The target is dynein light chain roadblock-type 1: MAEVEETLKRLQSQKGVQGIIVVNTEGIPIKSTMDNPTTTQYASLMHSFILKARSTVRDIDPQNDLTFLRIRSKKNEIMVAPDKDYFLIVIQNPTE
The starting binder, a nanobody, with both chains numbered straight through from their first residue: QVQLVESGGGLVQAGGSLRLSCAASESLSSINDMGWFRQAPGPEREFVATINLRNGSTYYRNSVKGRFTISRDNAKNTVYLQMNNMKPEDTAVYYCAAAVESDVLLGFFDYYWGQGTQVTVSS

Predicted structure:
Amino acid sequence: MAEVEETLKRLQSQKGVQGIIVVNTEGIPIKSTMDNPTTTQYASLMHSFILKARSTVRDIDPQNDLTFLRIRSKKNEIMVAPDKDYFLIVIQNPTE
Amino acid sequence: QVQLVESGGGLVQAGGSLRLSCAASESLSSINDMGWFRQAPGPEREFVATINLRNGSTYYRNSVKGRFTISRDNAKNTVYLQMNNMKPEDTAVYYCAAAVESDVLLGFFDYYWGQGTQVTVSS
């Protein structure tokens, strides 16, 4: 967790970051910078999405594994990075 | 760390009522938000209701507004979910959660979860 804590501090200080949510492998939020309704909405939705993305990558090539998922929309960009112990969700301003 | 213990689950007929309790191991004054989430068969745990313990504001999932009420008893370190006019769709394991500020400068909250209590609504 110390390495995770240092990563979270660095990410939170970056320009354009709107919020950070850490969820466990079951999609349950364990740490967040956002309000409760927003945190639970993002956690639930992104957990469902990344599970499907992981299975898609593995179905295409069983020797491969998803390292991150990036969703850019008009108002923000959502990055989801899986790790063996958690998923990291970052909501940030769209670049450019 | 905050320990949370849910109680009050069980079997109820459609249209009936149940009240869930969530006892916290710490004073509610040390907790930012508490709330209820539920999980039917499937992978997702969905939001039901939350209360901001600092200002008393409450928030509800649309499908439970007007039927469910979240409240607190500071003396007992307990948050309640009153569930009225229950429907079969409300059948789930109900989890209590607490959000505690862990880093004021960075704005992080840590989440703590109870073990869950089964609620079953028969038709």

Everything in this account, structures and outcomes alike, came from a model's prediction and not from an experiment.

The first trial put threonine in place of Gly107, in the binder's third CDR loop, CDR3. Gly107 had made only slight contact with the target's Ser32 and Thr33. With the replacement, the binder was predicted to bind the target far less readily, so the starting design remained the reference. The model could no longer place the binder on the target with any confidence. Glycine has no side chain, and the likely reason is that even threonine's modest bulk was too much at this spot.

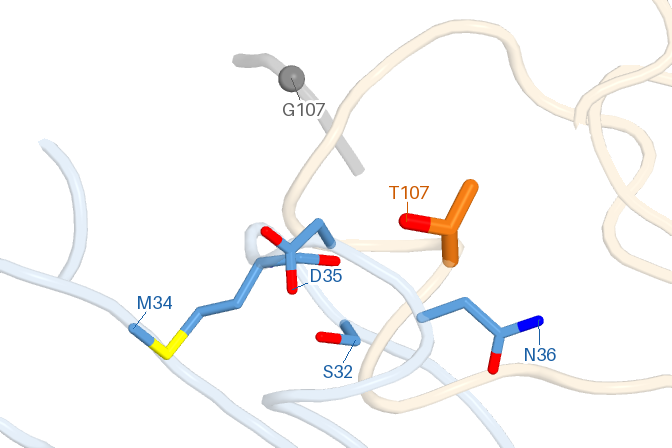
Threonine (orange) in place of Gly107 (gray), laid onto the earlier design's pose, with the target's Ser32, Met34, Asp35 and Asn36 in blue. Throughout, dashed lines are the polar contacts of just the one model drawn; the description keeps to bonds found in a majority of the models.

The second trial made two replacements in CDR3: glutamate in place of Leu106 and serine in place of Phe108. Leu106 had rested against the target's Lys9 and Gln12, with its backbone hydrogen-bonded to Gln12. Phe108 had covered a wide patch: Leu8, Gln12, Ile20, Lys31 and Thr33. For the pair, the predicted affinity was at parity, and the reference stayed as it was. Yet Glu106 had lost its lasting contacts and Ser108 kept only Thr33. Elsewhere, the binder's Asp33 now met the target's Asn36, Val104 met Glu5, and Leu105 met Leu8. Those gains may have offset the losses, but the contacts alone don't settle it.

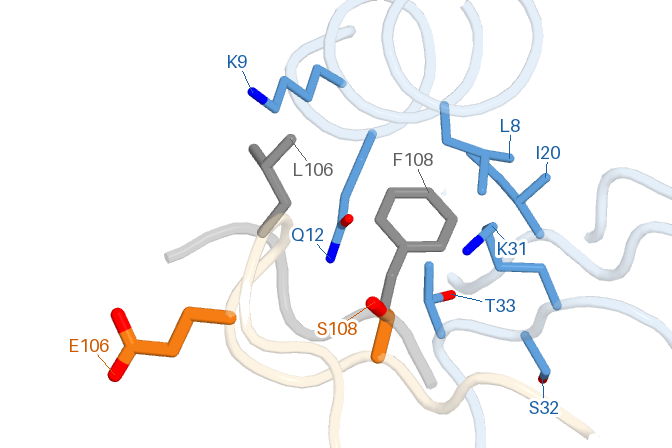
Glutamate in place of Leu106 and serine in place of Phe108, with the target's Leu8, Lys9, Gln12, Ile20, Lys31, Ser32 and Thr33.

The third trial again put glutamate in place of Leu106, this time with valine in place of Leu105 and Phe108 left alone. Leu105 had made no lasting contact with the target; Leu106 had the contacts just described. This variant was predicted to bind the target far more avidly than the reference, and it became the new reference. Val105 now lay against the target's Glu5, as did the binder's Val104. Glu106 gave up leucine's side-chain contacts but kept the backbone hydrogen bond to Gln12. The binder's Glu44 also reached Ser44, and Phe108 reached Ser32. The new contacts at Glu5 may have helped, though the trial can't divide the credit between the two replacements.

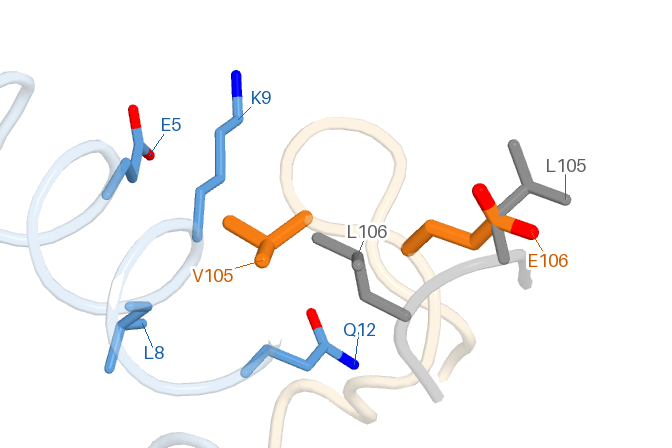
Valine in place of Leu105 and glutamate in place of Leu106, with the target's Glu5, Leu8, Lys9 and Gln12.

The fourth trial put tryptophan in place of Phe108, which in the reference touched the target's Leu8, Gln12, Ile20, Lys31, Ser32 and Thr33. The effect on the binder's predicted hold on the target was a looser one, and the reference was kept. On paper this looks odd. Trp108 touched all six of the same residues and added a hydrogen bond to Gln12; the only listed loss was Glu44's contact with the target's Ser44. Perhaps the larger ring system was simply harder to accommodate, but the contacts don't show that.

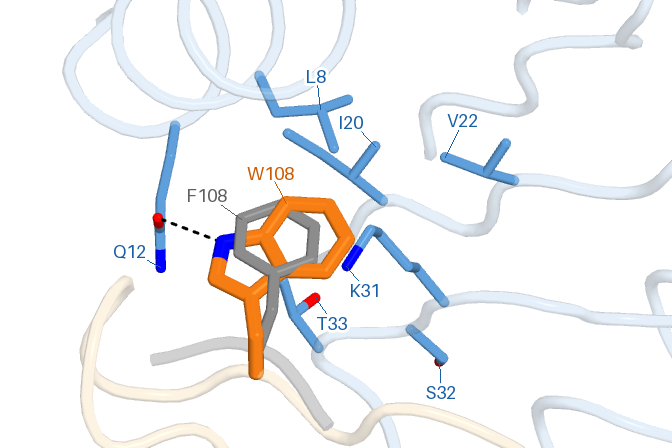
Tryptophan in place of Phe108, with the target's Leu8, Gln12, Ile20, Val22, Lys31, Ser32 and Thr33.

The fifth trial paired tryptophan in place of Thr50, in CDR2, with tyrosine in place of Phe109, in CDR3. Thr50 had only brushed the target's Asn36. Phe109 was joined to the target's Ser32 by hydrogen bonding from backbone to backbone. Carrying both replacements, the binder was predicted to bind the target as before, so neither was carried forward. Trp50 made fuller contact with Asn36, without visible benefit. Tyr109 kept the backbone pairing with Ser32, which would explain why changing its side chain mattered little.

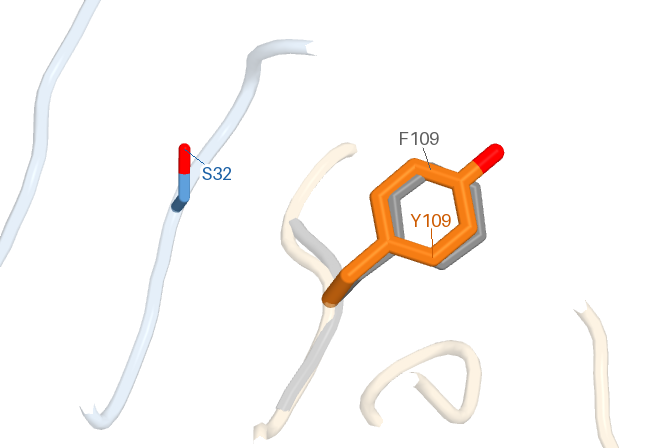
Tyrosine in place of Phe109, with the target's Ser32.

The sixth trial returned to Phe108 and its broad patch of target contacts, now with aspartate in its place. The predicted affinity showed a large loss, and the reference stood. The model found no placement for the binder that it could trust. One might have hoped that a negative charge would suit the target's Lys31. More likely, a small charged side chain was a poor substitute for a large nonpolar one beside the target's Leu8 and Ile20.

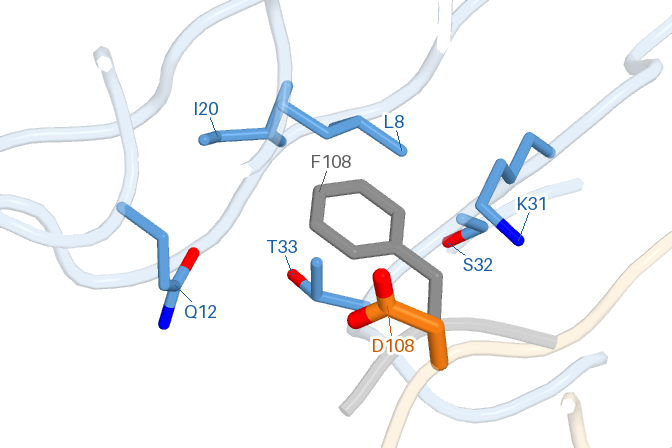
Aspartate in place of Phe108, with the target's Leu8, Gln12, Ile20, Lys31, Ser32 and Thr33.

The seventh trial put leucine in place of Ser102, near the start of CDR3. Ser102 had touched the target only lightly, at Lys31. The variant was predicted to bind the target far less avidly than the reference, which was retained. Again the modelled placement became unreliable. So slight a contact can't account for so large a drop. Leucine is bulkier and greasier than serine, and it may have disturbed the loop itself, but that is a guess.

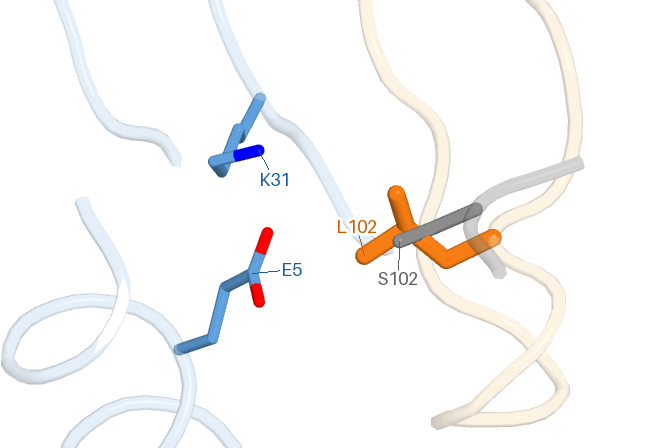
Leucine in place of Ser102, with the target's Glu5 and Lys31.

The eighth trial combined arginine in place of Val105, which lay against the target's Glu5, with valine in place of Phe108, which still covered its six-residue patch. The predicted effect on the binder's hold was a looser one, and the reference did not change. Arg105 did form a salt bridge with Glu5, and it also lay against Lys9. Glu44 gained hydrogen bonds to the target's Ser44 and Ser48, and Asp33 met Asn36. Val108, however, made only light contact with Gln12, Ser32 and Thr33, and the binder's Phe37 and Val104 lost their contacts with Asn36 and Glu5. The thinner nonpolar contact at 108 may have outweighed the new salt bridge, though the two replacements were never separated.

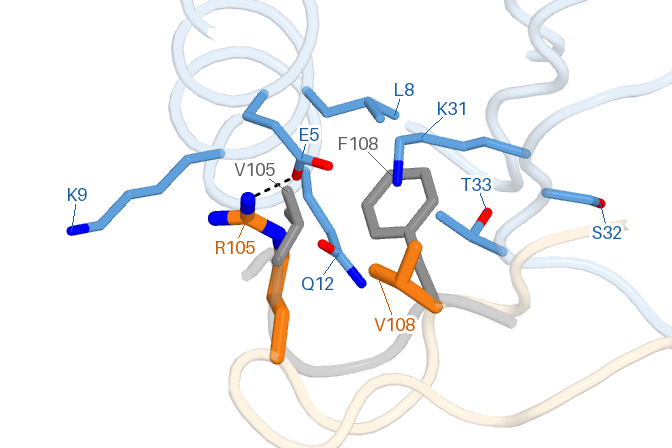
Arginine in place of Val105 and valine in place of Phe108, with the target's Glu5, Leu8, Lys9, Gln12, Lys31, Ser32 and Thr33.

The ninth trial put leucine in place of Gly107 and glycine in place of Asp110. Gly107 lightly touched the target's Gln12, Ser32 and Thr33, while Asp110 held a salt bridge with Lys31. With both replaced, the binder was predicted to bind far less readily, and the reference remained. No dependable placement came out of the model. Glycine has no charge with which to keep the salt bridge, but the first trial had already shown a similar collapse from a bulkier residue at 107 alone. The share belonging to Asp110 therefore stays unknown.

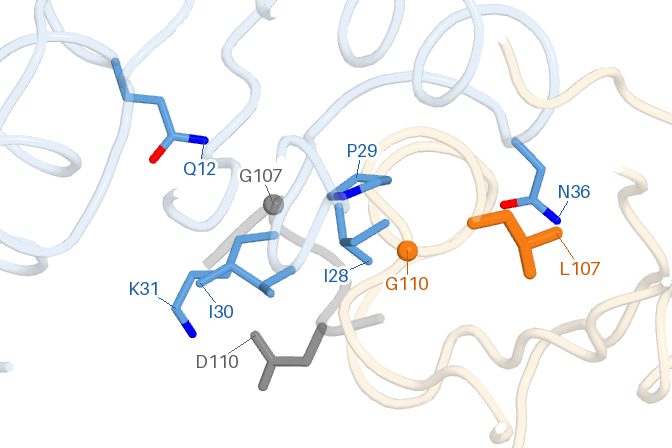
Leucine in place of Gly107 and glycine in place of Asp110, laid onto the earlier design's pose, with the target's Gln12, Ile28, Pro29, Ile30, Lys31 and Asn36.

The tenth trial put leucine in place of Phe109, the residue paired with the target's Ser32 through its backbone. Predicted affinity: parity, with the reference unchanged. Leu109 kept the same backbone pairing. That fits the fifth trial, and suggests that this position works mainly through its backbone.

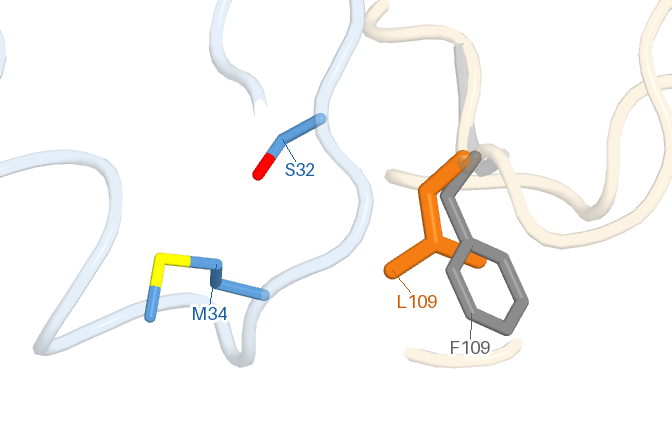
Leucine in place of Phe109, with the target's Ser32 and Met34.

The eleventh trial joined aspartate in place of Asn52, in CDR2, to leucine in place of Phe108. Asn52 had no lasting contact with the target; Phe108 had its usual six. The variant was predicted to bind about as well as the reference, which was kept. Asp52 still made no lasting contact. Leu108 held on to Leu8, Lys31, Ser32 and Thr33 but let go of Gln12 and Ile20. Leucine is smaller than phenylalanine but still nonpolar, which may be why so much of the patch survived.

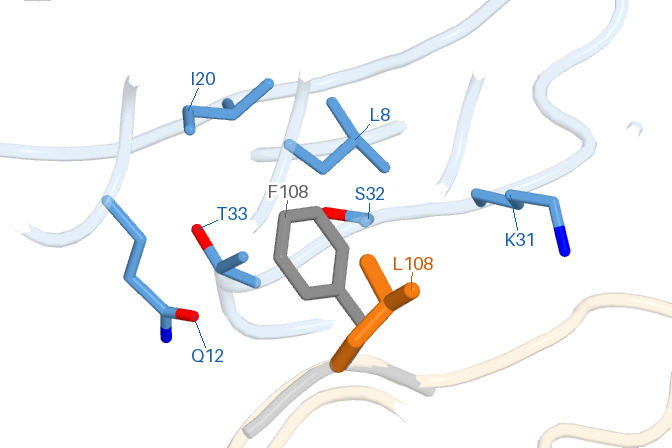
Leucine in place of Phe108, with the target's Leu8, Gln12, Ile20, Lys31, Ser32 and Thr33.

The twelfth trial put leucine in place of Ala99, at the base of CDR3, and tyrosine in place of Phe109. Ala99 had just grazed the target's Asn36, and Phe109 had its backbone pairing with Ser32. The predicted effect on the binder's hold was a tighter one, and this variant became the new reference. The contacts offer no explanation: Leu99 touched Asn36 as lightly as alanine had, Tyr109 kept the pairing, and the binder's Tyr111 even lost some contact with Asn36. Leucine's extra nonpolar bulk might have steadied the loop, but the trial can't show which replacement mattered.

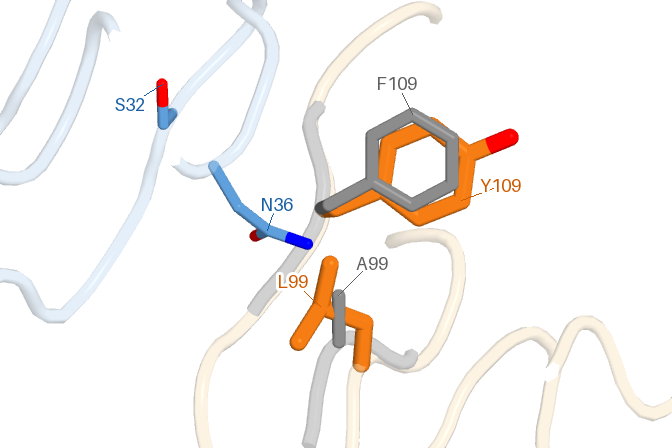
Leucine in place of Ala99 and tyrosine in place of Phe109, with the target's Ser32 and Asn36.

The thirteenth trial put proline in place of Glu106, whose backbone was hydrogen-bonded to the target's Gln12. The binder was predicted to bind the target as before, and the reference stayed put. Pro106 kept that backbone hydrogen bond, so glutamate's charge was probably not essential here.

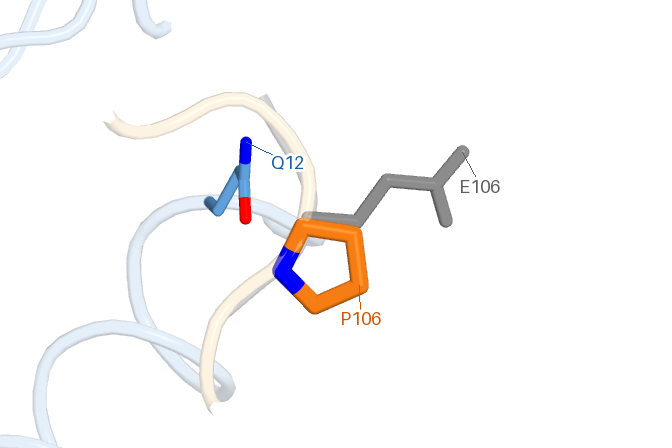
Proline in place of Glu106, with the target's Gln12.

The fourteenth trial put arginine in place of Phe108, which still covered Leu8, Gln12, Ile20, Lys31, Ser32 and Thr33 on the target. The predicted affinity fell heavily, and the reference was retained. The model lost its confidence in where the binder sat. Arginine is long enough to reach, but its positive charge was probably unwelcome near the target's Lys31.

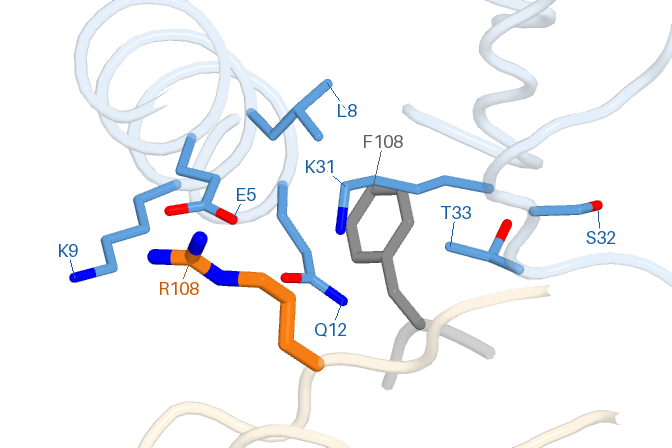
Arginine in place of Phe108, laid onto the earlier design's pose, with the target's Glu5, Leu8, Lys9, Gln12, Lys31, Ser32 and Thr33.

The fifteenth trial put leucine in place of Phe108 once more, now without any change at Asn52 and with Leu99 and Tyr109 already in the reference. The variant was predicted to bind the target more avidly than the reference, and it took over that role. Leu108 touched Leu8, Lys31, Ser32 and Thr33, again without Gln12 or Ile20. Tyr111 gained contact with the target's Lys31, while Asp110 came near Glu5, a like charge that should not help. Leucine may offer enough nonpolar surface with less bulk to fit in. Why it only matched the reference in the eleventh trial is unclear, since both its partner and its background differed.

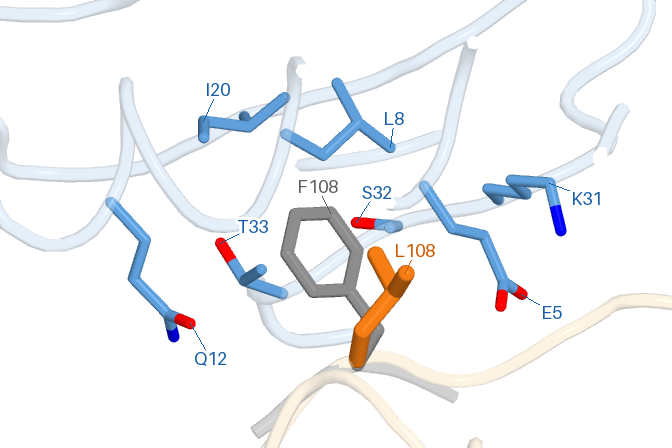
Leucine in place of Phe108, with the target's Glu5, Leu8, Gln12, Ile20, Lys31, Ser32 and Thr33.

The sixteenth trial put proline in place of Tyr111, late in CDR3. Tyr111 paired backbone to backbone with the target's Ile30, lay against Ile30, Lys31 and Thr39, and hydrogen-bonded to Asn36. The predicted effect on the binder's hold was a far looser one, and the reference was kept. No trustworthy placement remained. Proline has neither tyrosine's aromatic ring nor its hydroxyl group, so the loss of several contacts at once is a reasonable explanation.

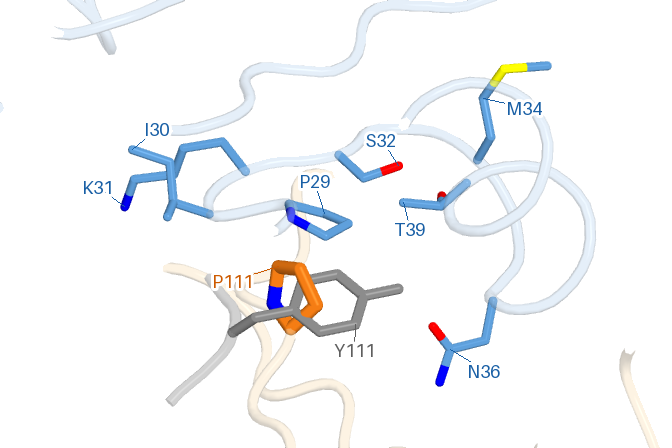
Proline in place of Tyr111, with the target's Pro29, Ile30, Lys31, Ser32, Met34, Asn36 and Thr39.

The best design overall was therefore the one from the fifteenth trial, predicted to bind far better than the start, with Leu99, Val105, Glu106, Leu108 and Tyr109 as its five changes: QVQLVESGGGLVQAGGSLRLSCAASESLSSINDMGWFRQAPGPEREFVATINLRNGSTYYRNSVKGRFTISRDNAKNTVYLQMNNMKPEDTAVYYCAALVESDVVEGLYDYYWGQGTQVTVSS

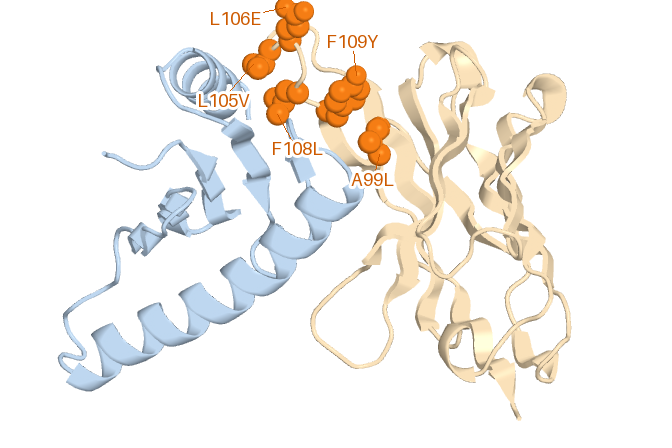
The whole final complex, with the target in pale blue, the binder in pale orange, and the side chains that differ from the start as orange spheres.

So what does this target want from a binder? The predictions favor a CDR3 that lies along the target's Ile30 to Thr33 and reaches over to Glu5, Leu8 and Gln12. At 108 they favor a mid-sized nonpolar side chain, with leucine the best supported. Tryptophan did worse there, and either charge did far worse. Valine and serine were tried only alongside other changes, so their own effects are uncertain.

Positions 106 and 109 seem to work through their backbones and tolerate varied side chains. Tyr111 is worth keeping for its combined backbone, ring and hydrogen-bond contacts, at least over proline. Gly107 is best left as glycine, and Ser102 should not become leucine. Asp110 offers a sensible negative partner for the target's Lys31, though it was only ever replaced together with Gly107. Valine at 105 sits well against Glu5; arginine's salt bridge there brought no visible gain in the one pairing tried.

Around the loop, the binder's Phe37, Glu44, Arg45, Phe47 and Trp113 also touch the target in the final model. None of them was varied, so their importance remains an open question.